# Varying a nanobody against a DUF2789 protein

The target is a DUF2789 domain-containing protein from a BD1-7 clade bacterium.

Target sequence: MYMAPITVETLFMQLGLPHSETDIARFIESHRLMKTEHLANAPFWSDAQRAFIRDAWQEDADWVQVIDELDAHLHG

Starting nanobody, numbered sequentially along the chain: DVQLVESGGGLVQPGGSLRLSCAASESDFSRSIMAWYRQGPGEQRELVAVIFSRGSAGYADSVKGRFTISRDNAKNMVYLLMSNLRPEDTAVYYCNRILGGPWGQGTQVTVSS

Predicted complex (target, then binder):
């Protein structure tokens, strides 16, 4: 079973995105969410990425923490 | 929300070293992603280094191997150790949280040729 630590970096890797620390910082700077938007519904995900985020958020407490962390960062 | 005070800049010869400090006011600093930026004369502010809440760090290619970012969550401090400084490192250096609020005054670093 997948055993690597669940972090924002591993989330980006699972989403098929550049996942270095500077890549993630630049992503956050360019993808600010409006107060009423949640990460799981953000328009910049592909359909596959959004499905992964929604499924992981619903099914896995460790992913919930990471997804909530990223959501907070995107809201500034 | 967060007040930021940069310090530690100065005049240094090429090849020299400086350690910059950033004092952040009380907030949820320990959960923040903190970064150093710099702005040279007539240039846009650019990301130099970033440090995540648990300590993993990233660097712009132009400074990789020469600069080290660190944080002390107990003291709400971020540091930038700059080594092997070059004239092109001359800039005002700012710290901030990623997507942070107002910028501080910054600290001037001048590398004289």
């Amino acid at each position: 079973m997948y055993m690597a630590p669940i972090t924002v970096e591993t989330l980006f890797m699972q989403l098929g995105l550049p996942h270095s620390e500077t890549d993630i910082a630049r992503f956050i700077e360019s993808h600010r969410l409006m107060k009423t938007e949640h990460l799981a519904n953000a328009p910049f995900w592909s359909d596959a990425q959004r499905a992964f985020i929604r499924d992981a958020w619903q099914e896995d407490a460790d992913w919930v923490q990471v997804i909530d962390e990223l959501d907070a960062h995107l809201h500034g | 929300d967060v007040q930021l005070v940069e310090s530690g800049g100065g005049l240094v010869q090429p090849g020299g070293s400086l350690r910059l400090s950033c004092a952040a006011s009380e907030s949820d600093f320990s959960r923040s992603i903190m970064a150093w930026y710099r702005q040279g004369p007539g240039e846009q502010r650019e990301l130099v280094a970033v440090i995540f809440s648990r300590g993993s760090a990233g660097y712009a290619d132009s400074v990789k191997g020469r600069f080290t970012i660190s944080r002390d969550n107990a003291k709400n401090m971020v540091y930038l150790l700059m080594s092997n400084l070059r004239p092109e490192d001359t800039a005002v250096y700012y710290c901030n949280r990623i997507l942070g609020g107002p910028w501080g005054q910054g600290t001037q670093v001048t590398v004289s040729s």

All structures and binding outcomes here are computed predictions, and none has been measured.

## 1. I33H

Binder I33, in CDR1, rests against target H73. Due to I33H, the predicted interaction is severely undermined. No reliable pose emerges, perhaps because a polar imidazole is a poor substitute for isoleucine's hydrophobic surface.

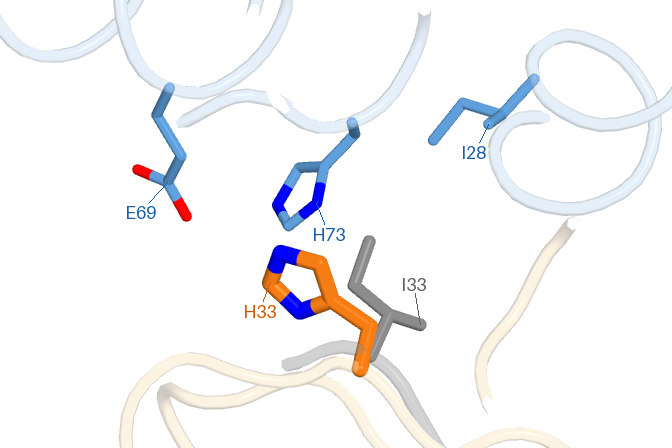
I33H on the earlier pose near target I28, E69 and H73, with the old side chain gray, the new one orange and target residues blue. The close-ups each come from a single predicted structure, whose polar contacts are dashed; some don't hold up in repeat predictions, and the text doesn't count them.

## 2. F52E

Binder F52, in CDR2, lies against target E21 and I24. Introduced into the binder, F52E gives a predicted affinity that is badly compromised. The model finds no convincing placement. Glutamate probably sacrifices hydrophobic packing while bringing a like charge toward E21.

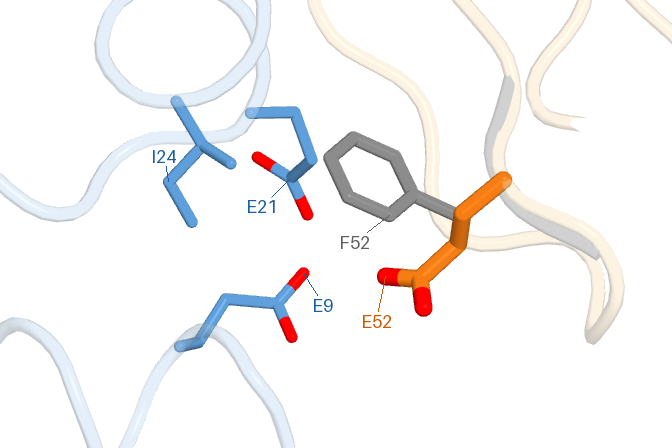
F52E on the earlier pose near target E9, E21 and I24.

## 3. I33W

This swap returns to binder I33 and its contact with target H73. When introduced into this binder, I33W improves predicted binding, and the variant becomes the parent sequence.

The indole reaches target V8, I28, E69, L70 and H73, with hydrogen bonds to E69 and, through a backbone atom, H73. Binder F52 gains contact with V8, S53 with E69 and R97 with H73, although I98 and L99 leave E29. Tryptophan likely fills a partly hydrophobic site that isoleucine leaves open.

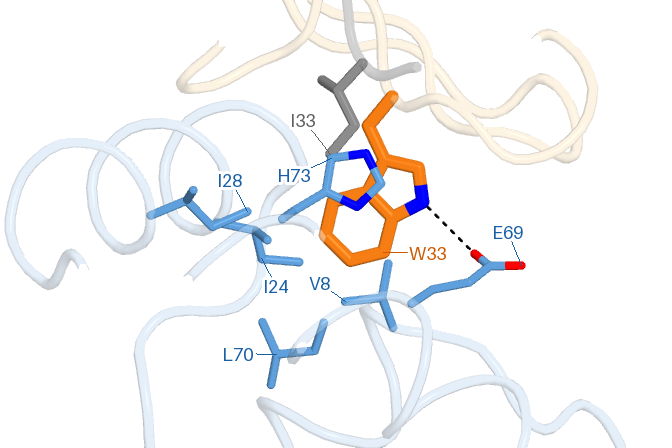
I33W among target V8, I24, I28, E69, L70 and H73.

## 4. A57P

Binder A57, in CDR2, only grazes target E21. Due to A57P, the modelled interaction is sharply weakened, with no dependable pose. So light a contact cannot explain this, but proline may distort the backbone supporting CDR2.

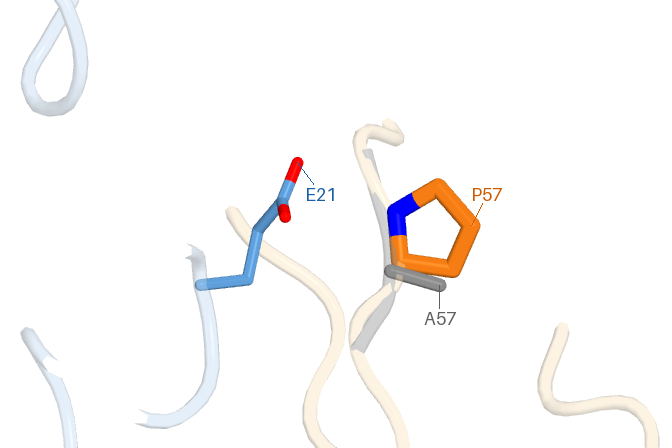
A57P near target E21.

## 5. V50T

Binder V50, also in CDR2, sits against target E21 and T22. Introduced into the binder, V50T gives a far lower expected affinity. The complex cannot be placed with confidence. Threonine has nearly valine's shape, which suggests that its hydroxyl is unwelcome here.

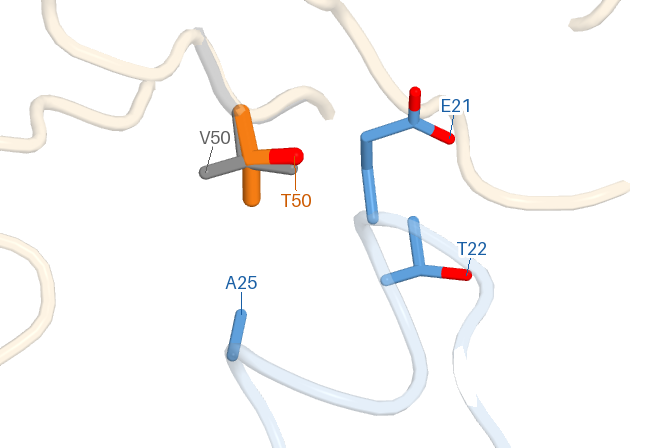
V50T on the earlier pose near target E21, T22 and A25.

## 6. R54N

Binder R54, in CDR2, brushes target Q65. When introduced into this binder, R54N improves predicted binding and joins I33W in the parent sequence.

Asparagine makes only glancing contact with target T7 and E9, and binder S56 loses a hydrogen bond to E9. The contacts do not explain the gain.

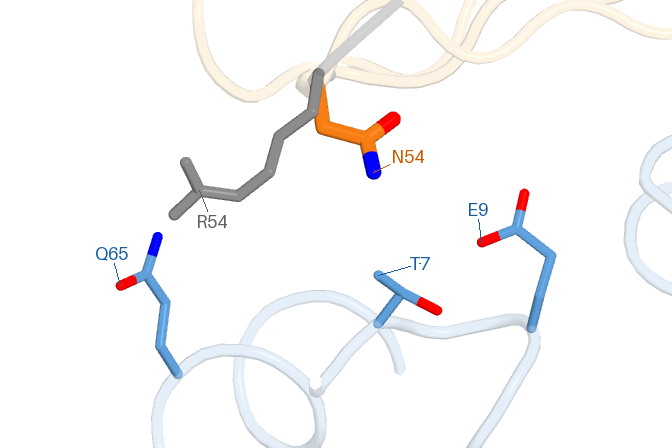
R54N near target T7, E9 and Q65.

## 7. L99T

Binder L99, in CDR3, contacts target I28, R32, L74 and G76. With L99T, the predicted interaction is essentially undisturbed, and the parent sequence keeps leucine.

Threonine touches target I28, H73 and G76 and forms a backbone hydrogen bond to R32. Meanwhile, binder Y37 loses its hold on E29, and R97 its bond to the A72 backbone. Gains and losses may cancel.

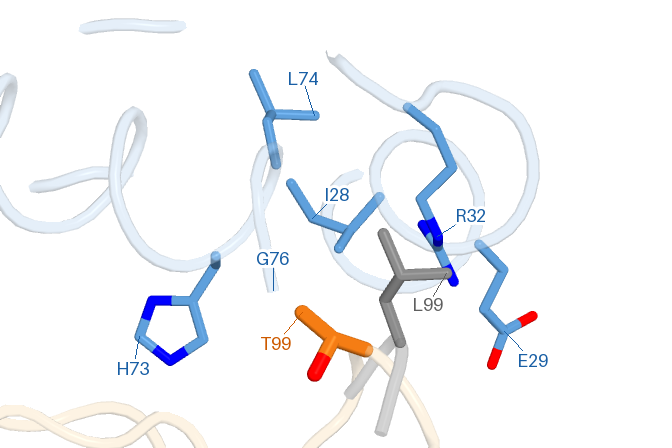
L99T near target I28, E29, R32, H73, L74 and G76.

## 8. R31L

Binder R31, in CDR1, lies against target E69 and forms a salt bridge with it. Introduced into the binder, R31L gives a computed affinity that is greatly reduced. Leucine merely skims target E69 and H73. Being shorter and uncharged, it cannot replace the ion pair, the likely source of the loss.

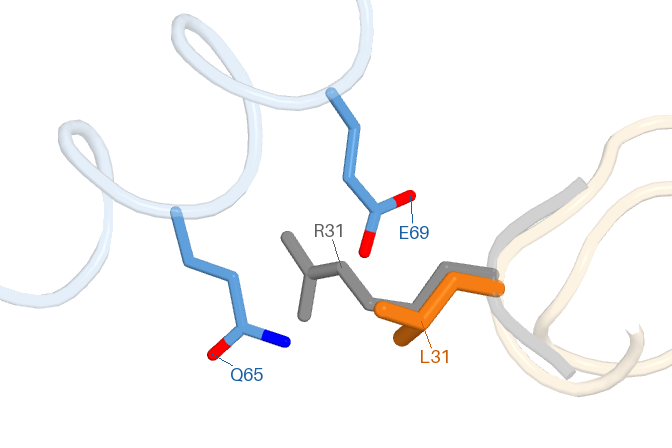
R31L near target Q65 and E69.

## 9. W33T

Binder W33 spans target V8, I28, E69, L70 and H73. When introduced into this binder, W33T severely impairs predicted binding. No trustworthy pose remains. Threonine is presumably too small to bridge these residues, consistent with tryptophan outperforming isoleucine and histidine.

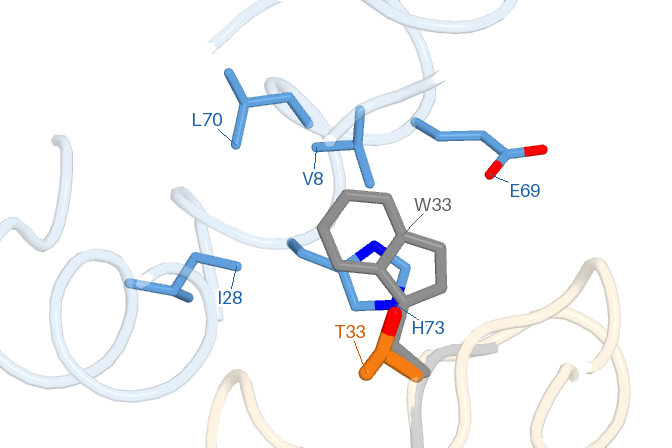
W33T on the earlier pose near target V8, I28, E69, L70 and H73.

## 10. S53K

Binder S53, in CDR2, hydrogen-bonds to target E69. Due to S53K, the modelled interaction is heavily undermined, and the binder's placement becomes uncertain. Lysine could pair with glutamate in principle, but it may be too long for a space that binder R31 and W33 also border.

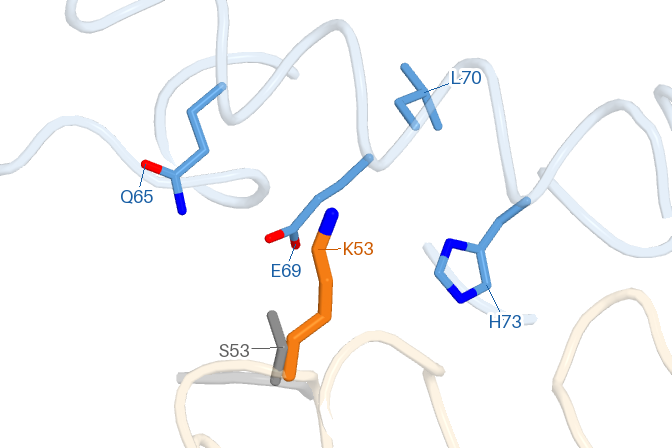
S53K on the earlier pose near target Q65, E69, L70 and H73.

## 11. F52W

Binder F52 now contacts target V8, E21 and I24. Introduced into the binder, F52W gives a much poorer predicted affinity. There is no reliable pose to inspect. Aromatic character alone seems insufficient, and the larger ring may not fit.

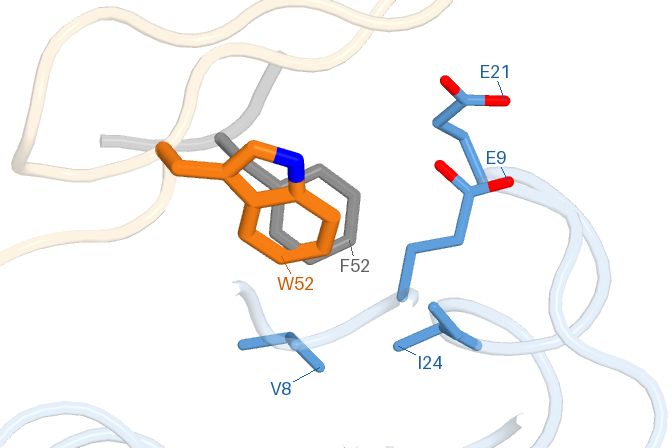
F52W near target V8, E9, E21 and I24.

## 12. V50I

This swap adds one carbon to binder V50, which meets target E21 and T22. When introduced into this binder, V50I strongly impairs expected binding. The model settles on no credible arrangement. Since isoleucine is also hydrophobic, a tight limit on size is the likeliest reason.

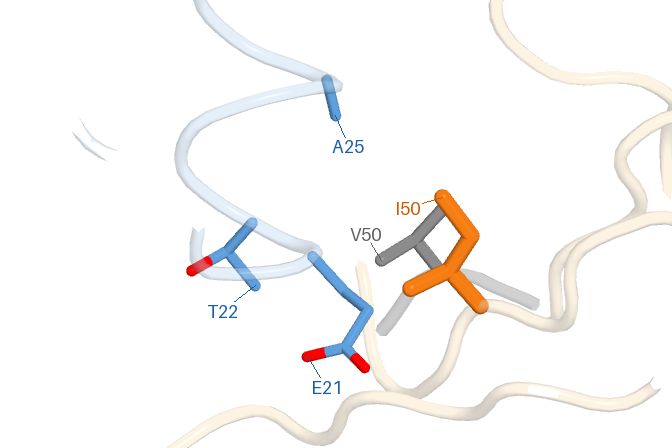
V50I near target E21, T22 and A25.

## 13. V50Q

Here glutamine replaces binder V50 beside target E21 and T22. Due to V50Q, the predicted interaction is greatly weakened, again without a dependable pose. Glutamine is both longer and more polar, so all three swaps point to a site suited to a small nonpolar side chain.

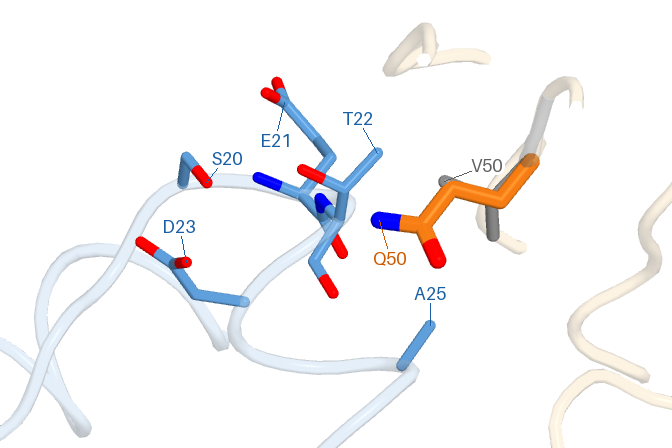
V50Q on the earlier pose near target S20, E21, T22, D23 and A25.

## 14. L99G

This swap removes the side chain of binder L99, which contacts target I28, R32, L74 and G76. Introduced into the binder, L99G gives a predicted affinity that is greatly improved, and it enters the parent sequence.

Glycine gives up that packing and makes a backbone hydrogen bond to target R32, while binder S56 trades packing against E21 for a hydrogen bond. Threonine bonds to R32 too, so that bond alone is unlikely to explain the gain. Glycine may let CDR3 settle closer without displacing binder Y37 or R97.

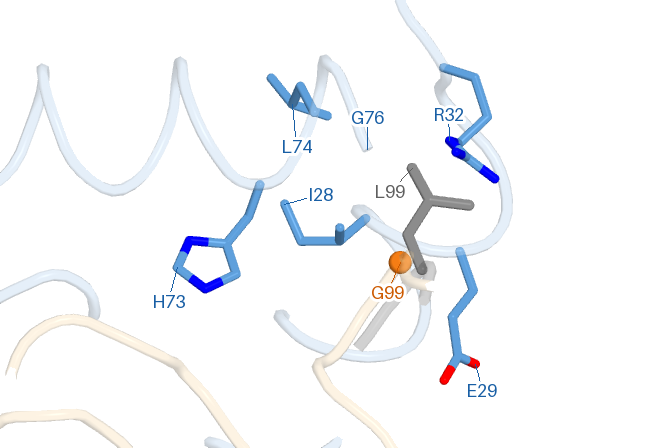
L99G near target I28, E29, R32, H73, L74 and G76.

## 15. Y59F

Binder Y59, in CDR2, just reaches target T22. When introduced into this binder, Y59F has no appreciable effect on predicted binding, and tyrosine stays. Phenylalanine keeps the faint contact, although binder R31 loses packing against target E69. The hydroxyl appears dispensable.

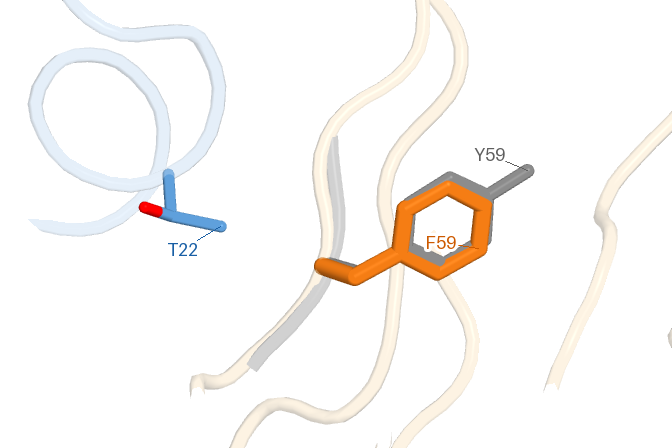
Y59F near target T22.

## 16. F52K

This swap revisits binder F52, against target V8, E21 and I24. Due to F52K, the computed interaction is severely undermined.

Lysine only grazes target T7 and forms no salt bridge with E21. Binder W33 gains I24 but loses L70, and R31 loses its packing and salt bridge with E69. With both charges and a larger ring faring badly, phenylalanine's particular shape probably helps hold the neighboring contacts in place.

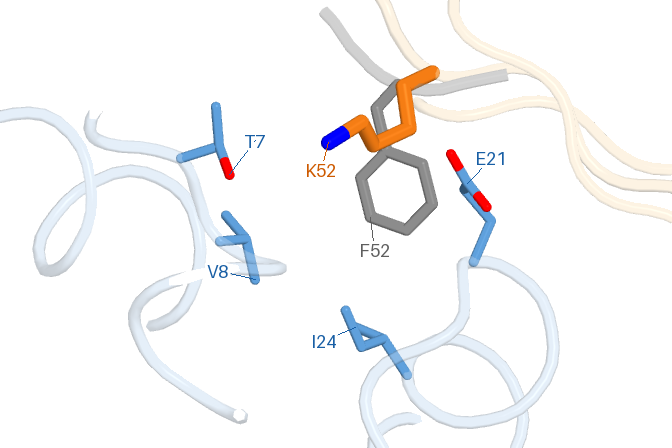
F52K near target T7, V8, E21 and I24.

## 17. G99W

Binder G99 meets the target through a backbone hydrogen bond to R32. Introduced into the binder, G99W gives a drastically lower predicted affinity.

Tryptophan lies against target E29 and R32, but the backbone bond disappears and binder Y37 loses its packing against E29. Bulk here seems to interfere with more useful contacts.

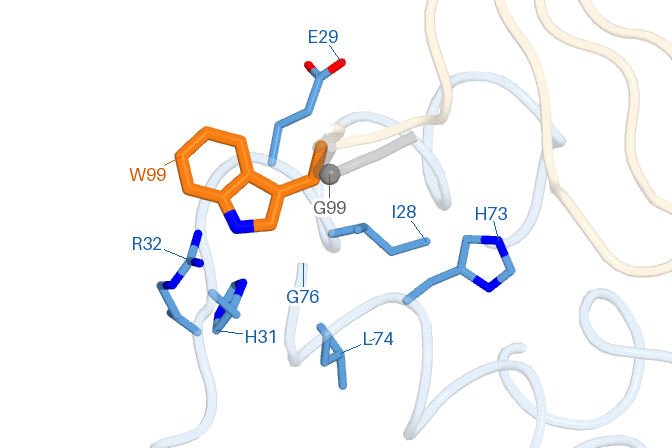
G99W near target I28, E29, H31, R32, H73, L74 and G76.

## 18. Y59L

This swap removes the ring of binder Y59, which lightly touches target T22. When introduced into this binder, Y59L leaves predicted binding about the same, so the parent sequence stands. Leucine makes the same marginal contact, suggesting that the ring contributes little.

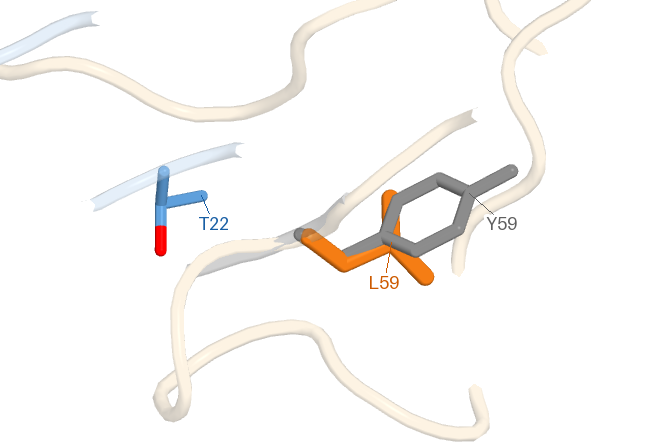
Y59L near target T22.

## 19. S32R

Binder S32, in CDR1, makes slight contact with target H73. Due to S32R, the predicted interaction is weakened, and serine is retained.

Arginine only brushes target A72 and H73, while binder R97 loses its bond to the A72 backbone and its packing against H73. The new side chain may crowd or repel R97.

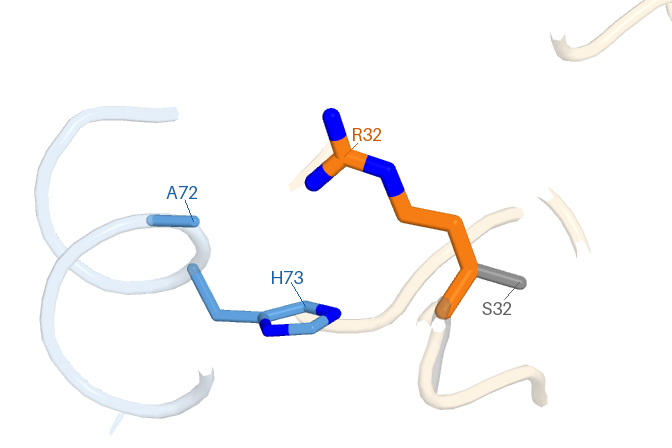
S32R near target A72 and H73.

## What the predictions favor

The best design carries I33W, R54N and L99G. It has a confidently modelled interface and is predicted to bind far better than the starting nanobody.

Final sequence: DVQLVESGGGLVQPGGSLRLSCAASESDFSRSWMAWYRQGPGEQRELVAVIFSNGSAGYADSVKGRFTISRDNAKNMVYLLMSNLRPEDTAVYYCNRIGGGPWGQGTQVTVSS

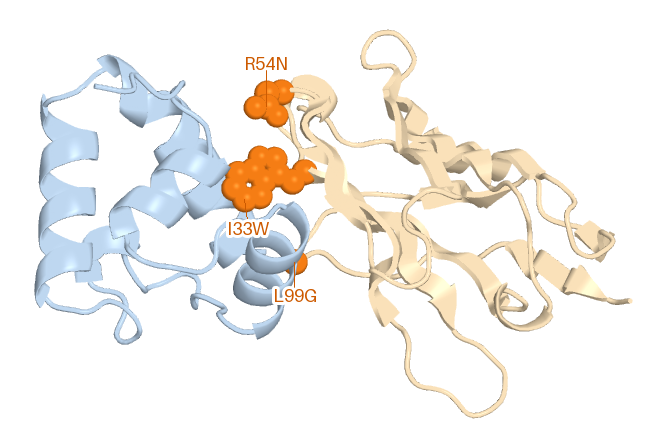
The final complex, with the target pale blue, the binder pale orange and side chains that differ from the start as orange spheres.

The predictions favor tryptophan at binder position 33, covering target V8, I28, L70 and H73 while hydrogen-bonding to E69. Binder R31 and S53 also engage E69, through a salt bridge and a short polar side chain. Beside target E21, the preference is for closely fitted nonpolar residues: valine at binder position 50 and phenylalanine at 52, the latter also reaching V8 and I24.

Glycine is favored at binder position 99, beside target R32. Asparagine is preferred to arginine at 54 for unclear reasons, and 59 tolerates both replacements tried. Binder Y37, L47, S56, R97 and I98 complete the modelled interface, but their individual importance is untested.

In the binder, the predictions argue against small replacements at 33, losing the charge at 31, added bulk or polarity at 50, charge or a larger ring at 52, long basic side chains at 32 or 53, proline at 57 and a bulky residue at 99.